Side-chain substitutions in a minibinder against Speedy protein B-like

The target was Speedy protein B-like, from Eutheria: MHEKRQRESTVEPEHHEVFNRLLEDPVIQRFLAWDKKLRVSDKYLLSMVIAYFSRAGLFSWQYQRIHFFLALYLASDMEEDNQAPKQAIFFFLYGKSHFHRPMFHKLRFQFIRSMYWNIRVSREECEEIQAYDPEHWVWGRDRALIA

The starting minibinder was: MKESESDREKEEIIRELIEYVRDDRRRGGSNSHRITSRVFQILFRIIKGFDEDNVEIRSLLEELIDLLLD

Predicted complex (target, then binder):
């Protein structure tokens, strides 16, 4: 018996397509290349991004660069204690400007609310997400292989 | 980190945060960056640990978030 309520959280092919489209974004590409130690963008955190896209209730075309980083910030908050890699998100989004940081935090909590507070993603769910396209290059981002 | 707070403790913390933000606004503060950042840190810790089916806590979280976004 599933303990989670079946409200809206099933990852569909369209959520993978949104994720793949966002991976073409040059800012996101530079961020992923910057994170060589995979401290904030390993395969499990990126799986969580896809799960959050399935919960947030936007049409596929509404997901943009900001939603990728909001989802990744949340995934990192759930799984990591280290604050430093998350701070890089602000640089890649806003450069040196701190002007937009309060708005980013506002958007964080709106994003959590849009998912009906359903922010936990199990390891099993991450593995199912990875199994959708097991040959995807992002699944090579394995923190265990670089230790 | 400390073990998760009980549901009663979470409710109390959120109510205190609501009053803290309201008091700041009454004093003419347009939520200073420092106040907002501290409140967001505490808020996320509670969100991370609460049972999303707990209607009372969810309602308080909604109230606090609306207040912060105002």
């Amino acid at each position: 018996m599933h303990e989670k309520r079946q409200r809206e959280s099933t990852v569909e092919p369209e959520h993978h397509e949104v994720f793949n489209r966002l991976l073409e974004d040059p800012v996101i590409q530079r961020f992923l290349a910057w994170d060589k130690k995979l401290r904030v963008s390993d395969k499990y955190l990126l799986s969580m991004v896809i799960a959050y896209f399935s919960r947030a209730g936007l049409f596929s075309w509404q997901y943009q660069r900001i939603h990728f980083f909001l989802a990744l910030y949340l995934a990192s908050d759930m799984e990591e204690d280290n604050q430093a890699p998350k701070q890089a998100i602000f640089f890649f989004l806003y450069g040196k400007s701190h002007f937009h940081r309060p708005m980013f935090h506002k958007l964080r909590f709106q994003f959590i609310r849009s998912m009906y507070w359903n922010i936990r993603v199990s390891r099993e769910e991450c593995e199912e997400i990875q199994a959708y396209d097991p040959e995807h290059w992002v699944w090579g981002r394995d923190r265990a292989l670089i230790a | 980190m400390k073990e998760s707070e009980s549901d009663r403790e979470k409710e109390e913390i959120i109510r205190e945060l609501i009053e803290y933000v309201r008091d700041d606004r009454r004093r003419g503060g347009s939520n200073s960056h420092r106040i907002t950042s501290r409140v967001f840190q505490i808020l996320f810790r509670i969100i991370k640990g609460f049972d999303e089916d707990n209607v009372e806590i969810r309602s308080l979280l909604e109230e606090l978030i609306d207040l912060l976004l105002d």

All structures and effects described here are predictions from a structural model, plausible but never checked by experiment.

We began with the starting binder as the baseline. The first trial, L69Y, decreased predicted affinity. On the binder's third helix, L69 had packed against the target's K106 and Q110. Tyrosine kept that packing and added hydrogen bonds to Q110 and the K106 backbone, so the contacts alone did not explain the decline.

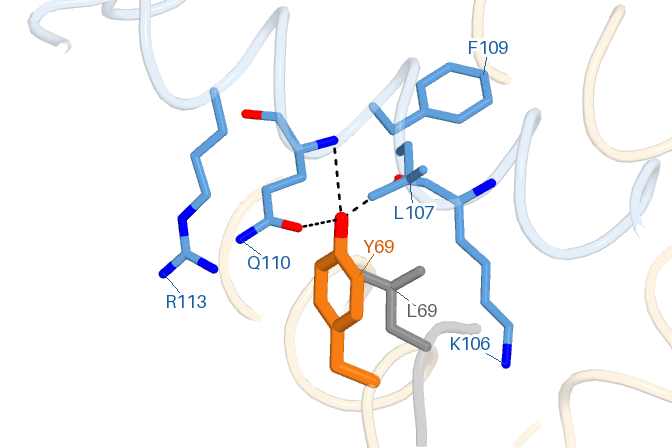
L69Y is shown with the old side chain in gray, the new one in orange, and target residues, including K106 and Q110, in blue. Dashes in these pictures mark polar contacts in a single prediction; some don't hold up in repeat predictions, and the text doesn't count them.

The next trial, F40H+I47Y+L69N, was predicted to be severely damaging. On the binder's second helix, F40 had lain against the target's H105 and F109, and I47 against F109 and W117. With these and L69 all made more polar, the model could not place the binder reliably. Lost hydrophobic packing was a plausible cause, though no single substitution could be blamed.

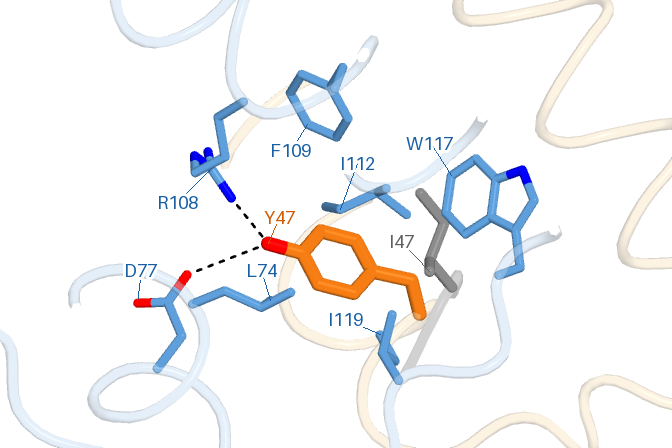
I47Y is shown with target residues including F109, I112 and W117.

L43Q+F50I+E62R was also computed to be highly unfavorable. The binder's L43 had touched the target's F109, while F50, in a loop, and E62, on the third helix, had touched its W117. No dependable complex emerged, so we could not separate the added polarity, the lost ring and the reversed charge.

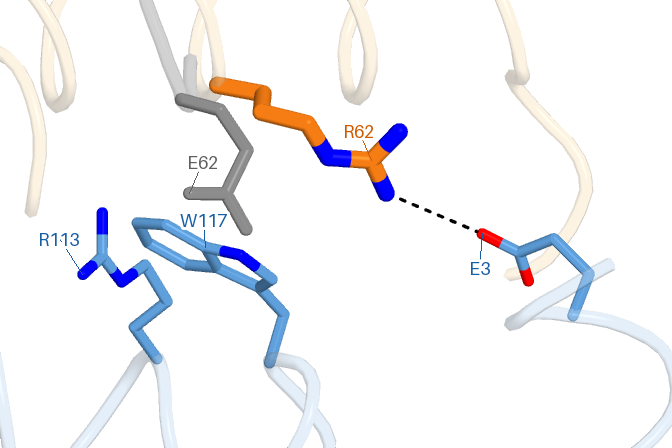
E62R is shown with the target's E3, R113 and W117.

With I65M, predicted affinity increased sharply, and this became the baseline. On the third helix, isoleucine had packed on the target's F109 and W117; methionine kept both and reached R113. Its longer, flexible chain probably fitted better between the rings and the arginine's hydrocarbon stem. Elsewhere, the binder's H33, F40 and F44 gained the target's P102, K106 and I119, respectively, while its R58 and E62 stopped packing on W117.

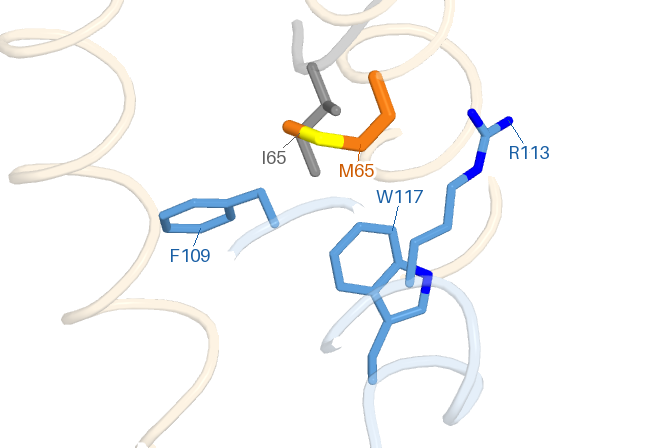
I65M is shown with the target's F109, R113 and W117.

L61A, one helical turn away, was expected to reduce affinity greatly. Alanine still touched the target's W117, as leucine had, but a methyl group presumably covered much less of the ring. The binder's K48 gained a hydrogen bond to the backbone of target D77, but its I47 and E52 lost their packing on the target's F109 and R120, respectively.

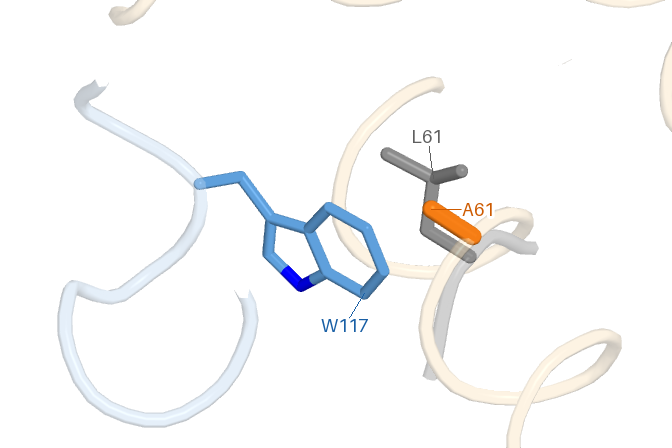
L61A is shown with the target's W117.

Y20I+F44M+G49R was predicted to be advantageous and joined I65M in the baseline. Position 20, on the first helix, had no lasting target contact either way, and position 49 only grazed the target's R120. The clearest change was on the second helix, where M44 kept the target's F109 and I112, gave up L74, D77 and I119, and picked up R108. The binder's K48 also formed a salt bridge and a hydrogen bond with target D77. Replacing the ring may have made room for that pairing, but the credit belonged to the set.

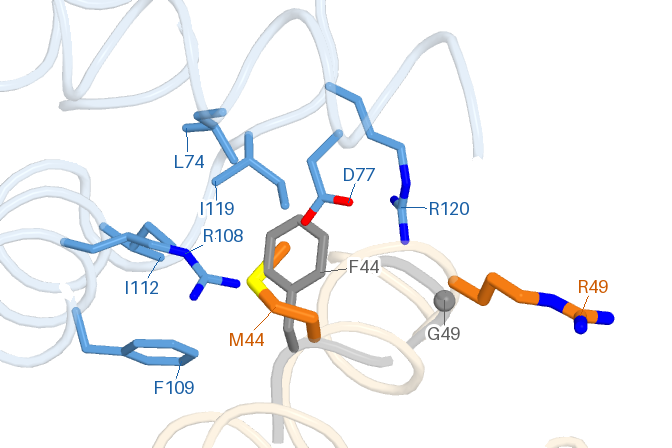
F44M and G49R are shown with target residues including D77, R108, F109, I112 and R120.

Predicted affinity fell with I47A+E52G+E62D. In this baseline, the binder's I47 packed against the target's I112, W117 and I119; alanine reached only W117. Glycine removed the loop's salt bridge from E52 to target R120, while D62 kept the salt bridge to target R113 and the hydrogen bond to W117. The binder shifted and its D51 took over the pairing with R120, but its H33 and F40 lost contacts. Any of the shortened side chains could have contributed.

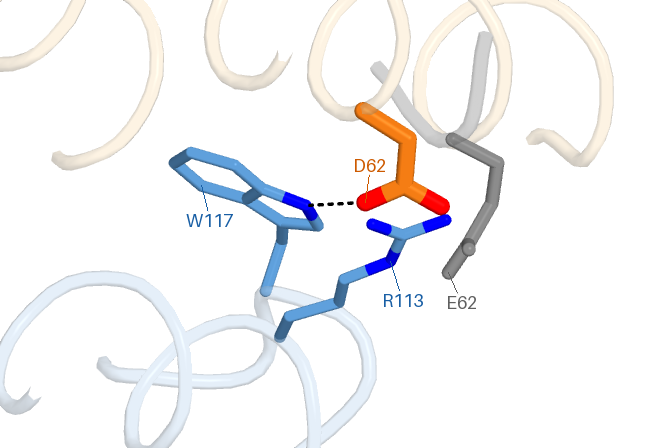
E62D is shown with the target's R113 and W117.

R58L+E62Q+L69F, all on the third helix, was computed to be strongly unfavorable. The binder's R58, although near the target's positive K4, had hydrogen bonded to N118 and the Y116 backbone; leucine traded those bonds for packing on W117. Neutral Q62 lost the links to W117 and hardly reached the target's R113. F69 added the target's F109 to its neighbors. Taken together, extra nonpolar contact apparently failed to replace the polar bonds.

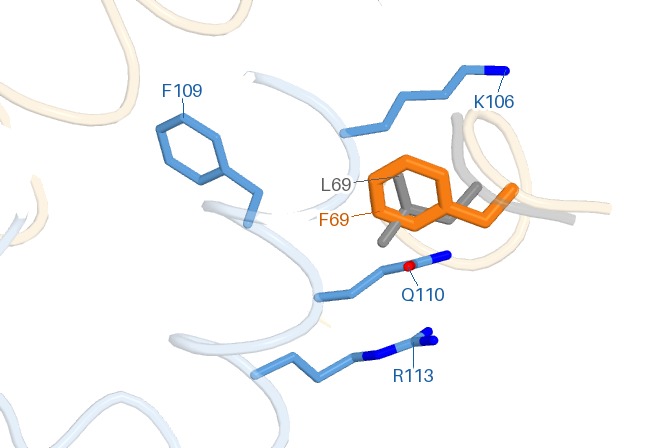
L69F is shown with the target's K106, F109, Q110 and R113.

M65L lowered predicted affinity. Leucine touched the same target residues as methionine, F109, R113 and W117, and the binder's I47 even regained F109, so the contacts offered no clear explanation. Since isoleucine had also done less well here, the site may have preferred an unbranched chain.

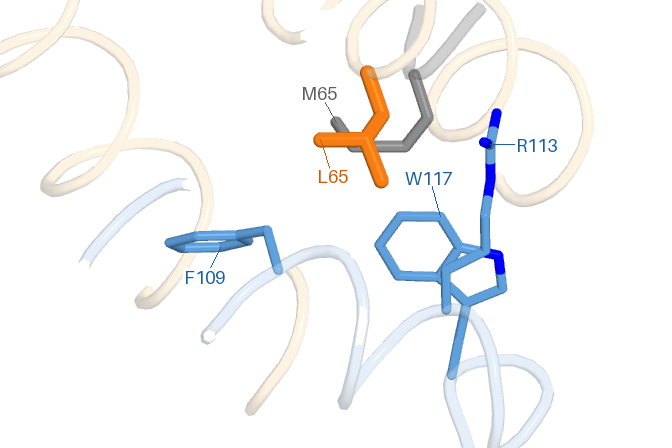
M65L is shown with the target's F109, R113 and W117.

For I47S, the prediction was a steep decrease in affinity. Like alanine earlier, serine kept the target's W117 and lost I112 and I119, but this time the substitution stood alone. The binder's H33, F40 and M44 also lost contacts, although M44 gained target D77. A small polar side chain probably left this hydrophobic patch underfilled.

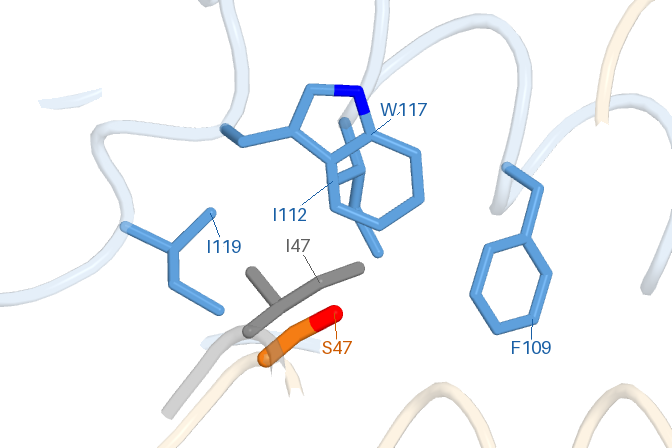
I47S is shown with the target's F109, I112, W117 and I119.

L61Y+M65W+L68Q was predicted to be very damaging. The binder's L61 and M65 had both rested on the target's W117, whereas L68 only brushed its K106. The variant could not be positioned with any certainty. Large rings on successive helical turns may have crowded the interface, though glutamine could also have disturbed the binder's own packing.

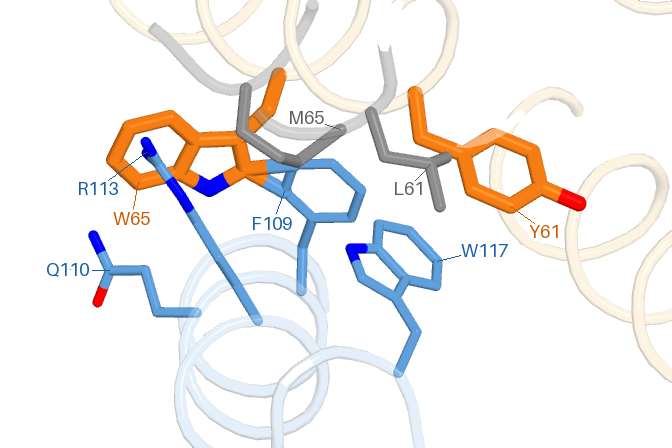
M65W and L61Y are shown with the target's F109, Q110, R113 and W117.

L43F+E52F+D53K was expected to reduce affinity substantially. On the second helix, F43 kept the target's F109 and added W117. In the loop, F52 exchanged the salt bridge with target R120 for packing on W117 and N118, and K53 lost the contact with target H2. The binder's H33, F40 and M44 lost packing too. Removing the loop's acids beside a basic part of the target may have cost more than the rings supplied.

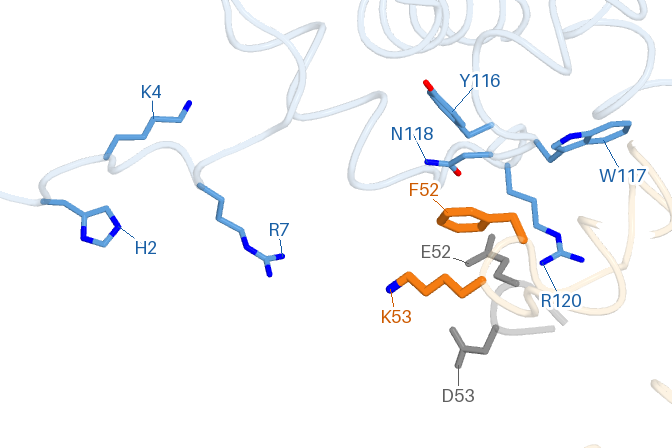
E52F and D53K are shown with target residues including H2, W117, N118 and R120.

A large drop in predicted affinity followed F40I+F50Y+D66E. I40 held the target's H105 and F109 but no longer reached K106. Y50 preserved the packing on target W117 and the backbone hydrogen bond to R120, and E66 preserved the salt bridge to target R113. Elsewhere, the binder's I47 swapped the target's I112 for F109, and its E52 let go of R120. These modest-looking substitutions could not be judged individually.

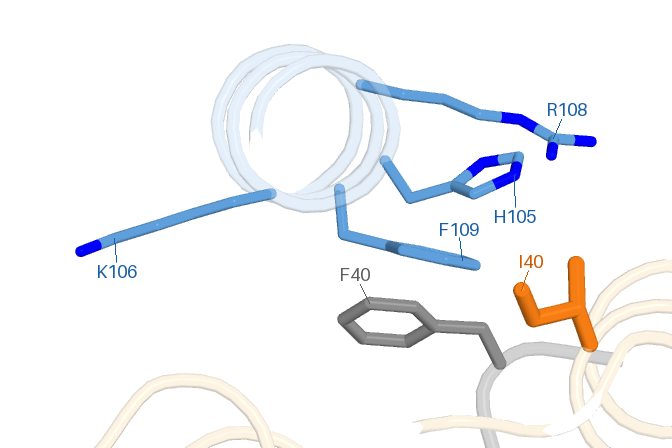
F40I is shown with the target's H105, K106, R108 and F109.

F40Y+L61F+L69R was computed to be markedly unfavorable, and left the binder's placement unresolved. The original residues had spanned the interface, F40 at the target's H105, K106 and F109, L61 at its W117, and L69 at its K106 and Q110. Added bulk, or a positive charge near K106, could have interfered, but without a reliable structure that remained conjecture.

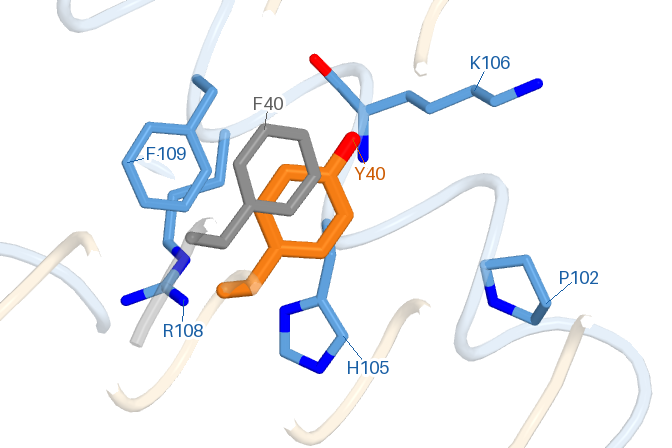
F40Y is shown with target residues including H105, K106 and F109.

L68M was predicted to be tolerated, with essentially no change, and was not carried forward. Near the end of the third helix, both leucine and methionine only skimmed the target's K106, so a similar hydrophobic side chain presumably had little to gain or lose.

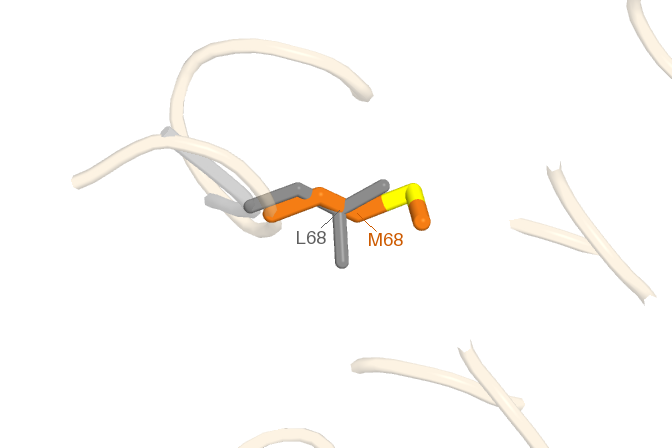
L68M is shown, with no target residue close enough to be drawn.

At the same position, L68P greatly decreased predicted affinity and gave no trustworthy complex. Leucine had little target contact to lose, so the cause more likely lay within the binder. Proline lacks a backbone hydrogen-bond donor and may have distorted the helix carrying M65 and L69.

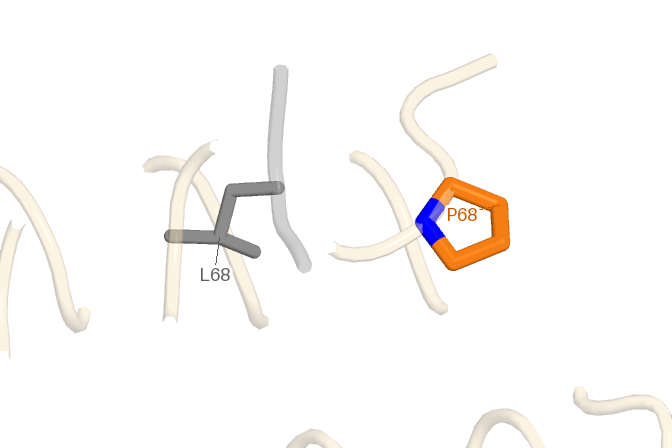
L68P is shown laid onto the earlier design's pose, with no target residue close enough to be drawn.

D66K left predicted affinity about the same, and the baseline stood. Lysine broke the third helix's salt bridge from position 66 to the target's R113, but the binder's D70 formed one instead. That replacement may have cushioned the charge reversal, even though the binder's F40 and E62 lost some contacts.

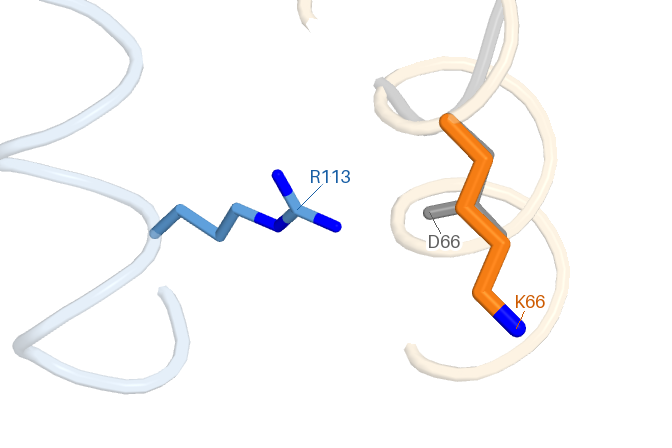
D66K is shown with the target's R113.

The best design overall therefore carried Y20I+F44M+G49R+I65M, with a confidently modelled interface and far higher predicted affinity than the start: MKESESDREKEEIIRELIEIVRDDRRRGGSNSHRITSRVFQILMRIIKRFDEDNVEIRSLLEELMDLLLD

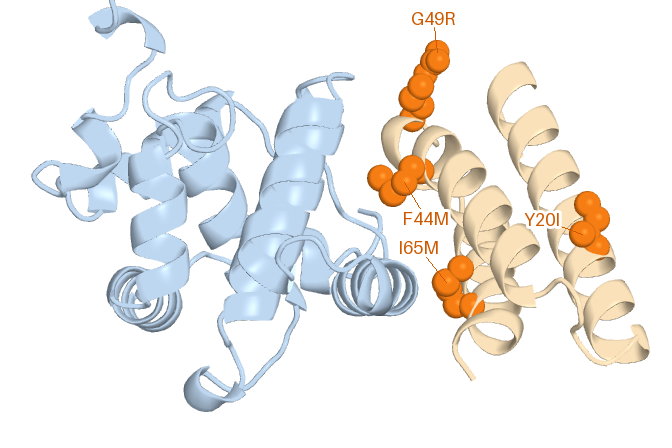
The whole final complex is shown with the target in pale blue, the binder in pale orange, and side chains that differ from the start as orange spheres.

So what did this target want from a binder? The predictions favored a closely fitted hydrophobic surface over its F109, I112, W117 and I119. The firmest evidence was for flexible methionine at binder position 65, and for the full-sized nonpolar side chains of I47 and L61. The binder's F40, L43, M44 and F50 completed that surface, though they were changed only in combinations, and at its edge leucine was preferred to tyrosine at 69.

Around this core, the favored design paired the binder's K48 with the target's D77, E52 with R120, and E62 with R113, while its R58 hydrogen bonded to the target's Y116 and N118. Position 66 could lose its acid with D70 nearby, and position 68 accepted leucine or methionine. The predictions argued against shrinking the core side chains or putting proline in the third helix and, more tentatively, against adding bulky rings or trading the polar bonds at the rim for hydrophobic contact.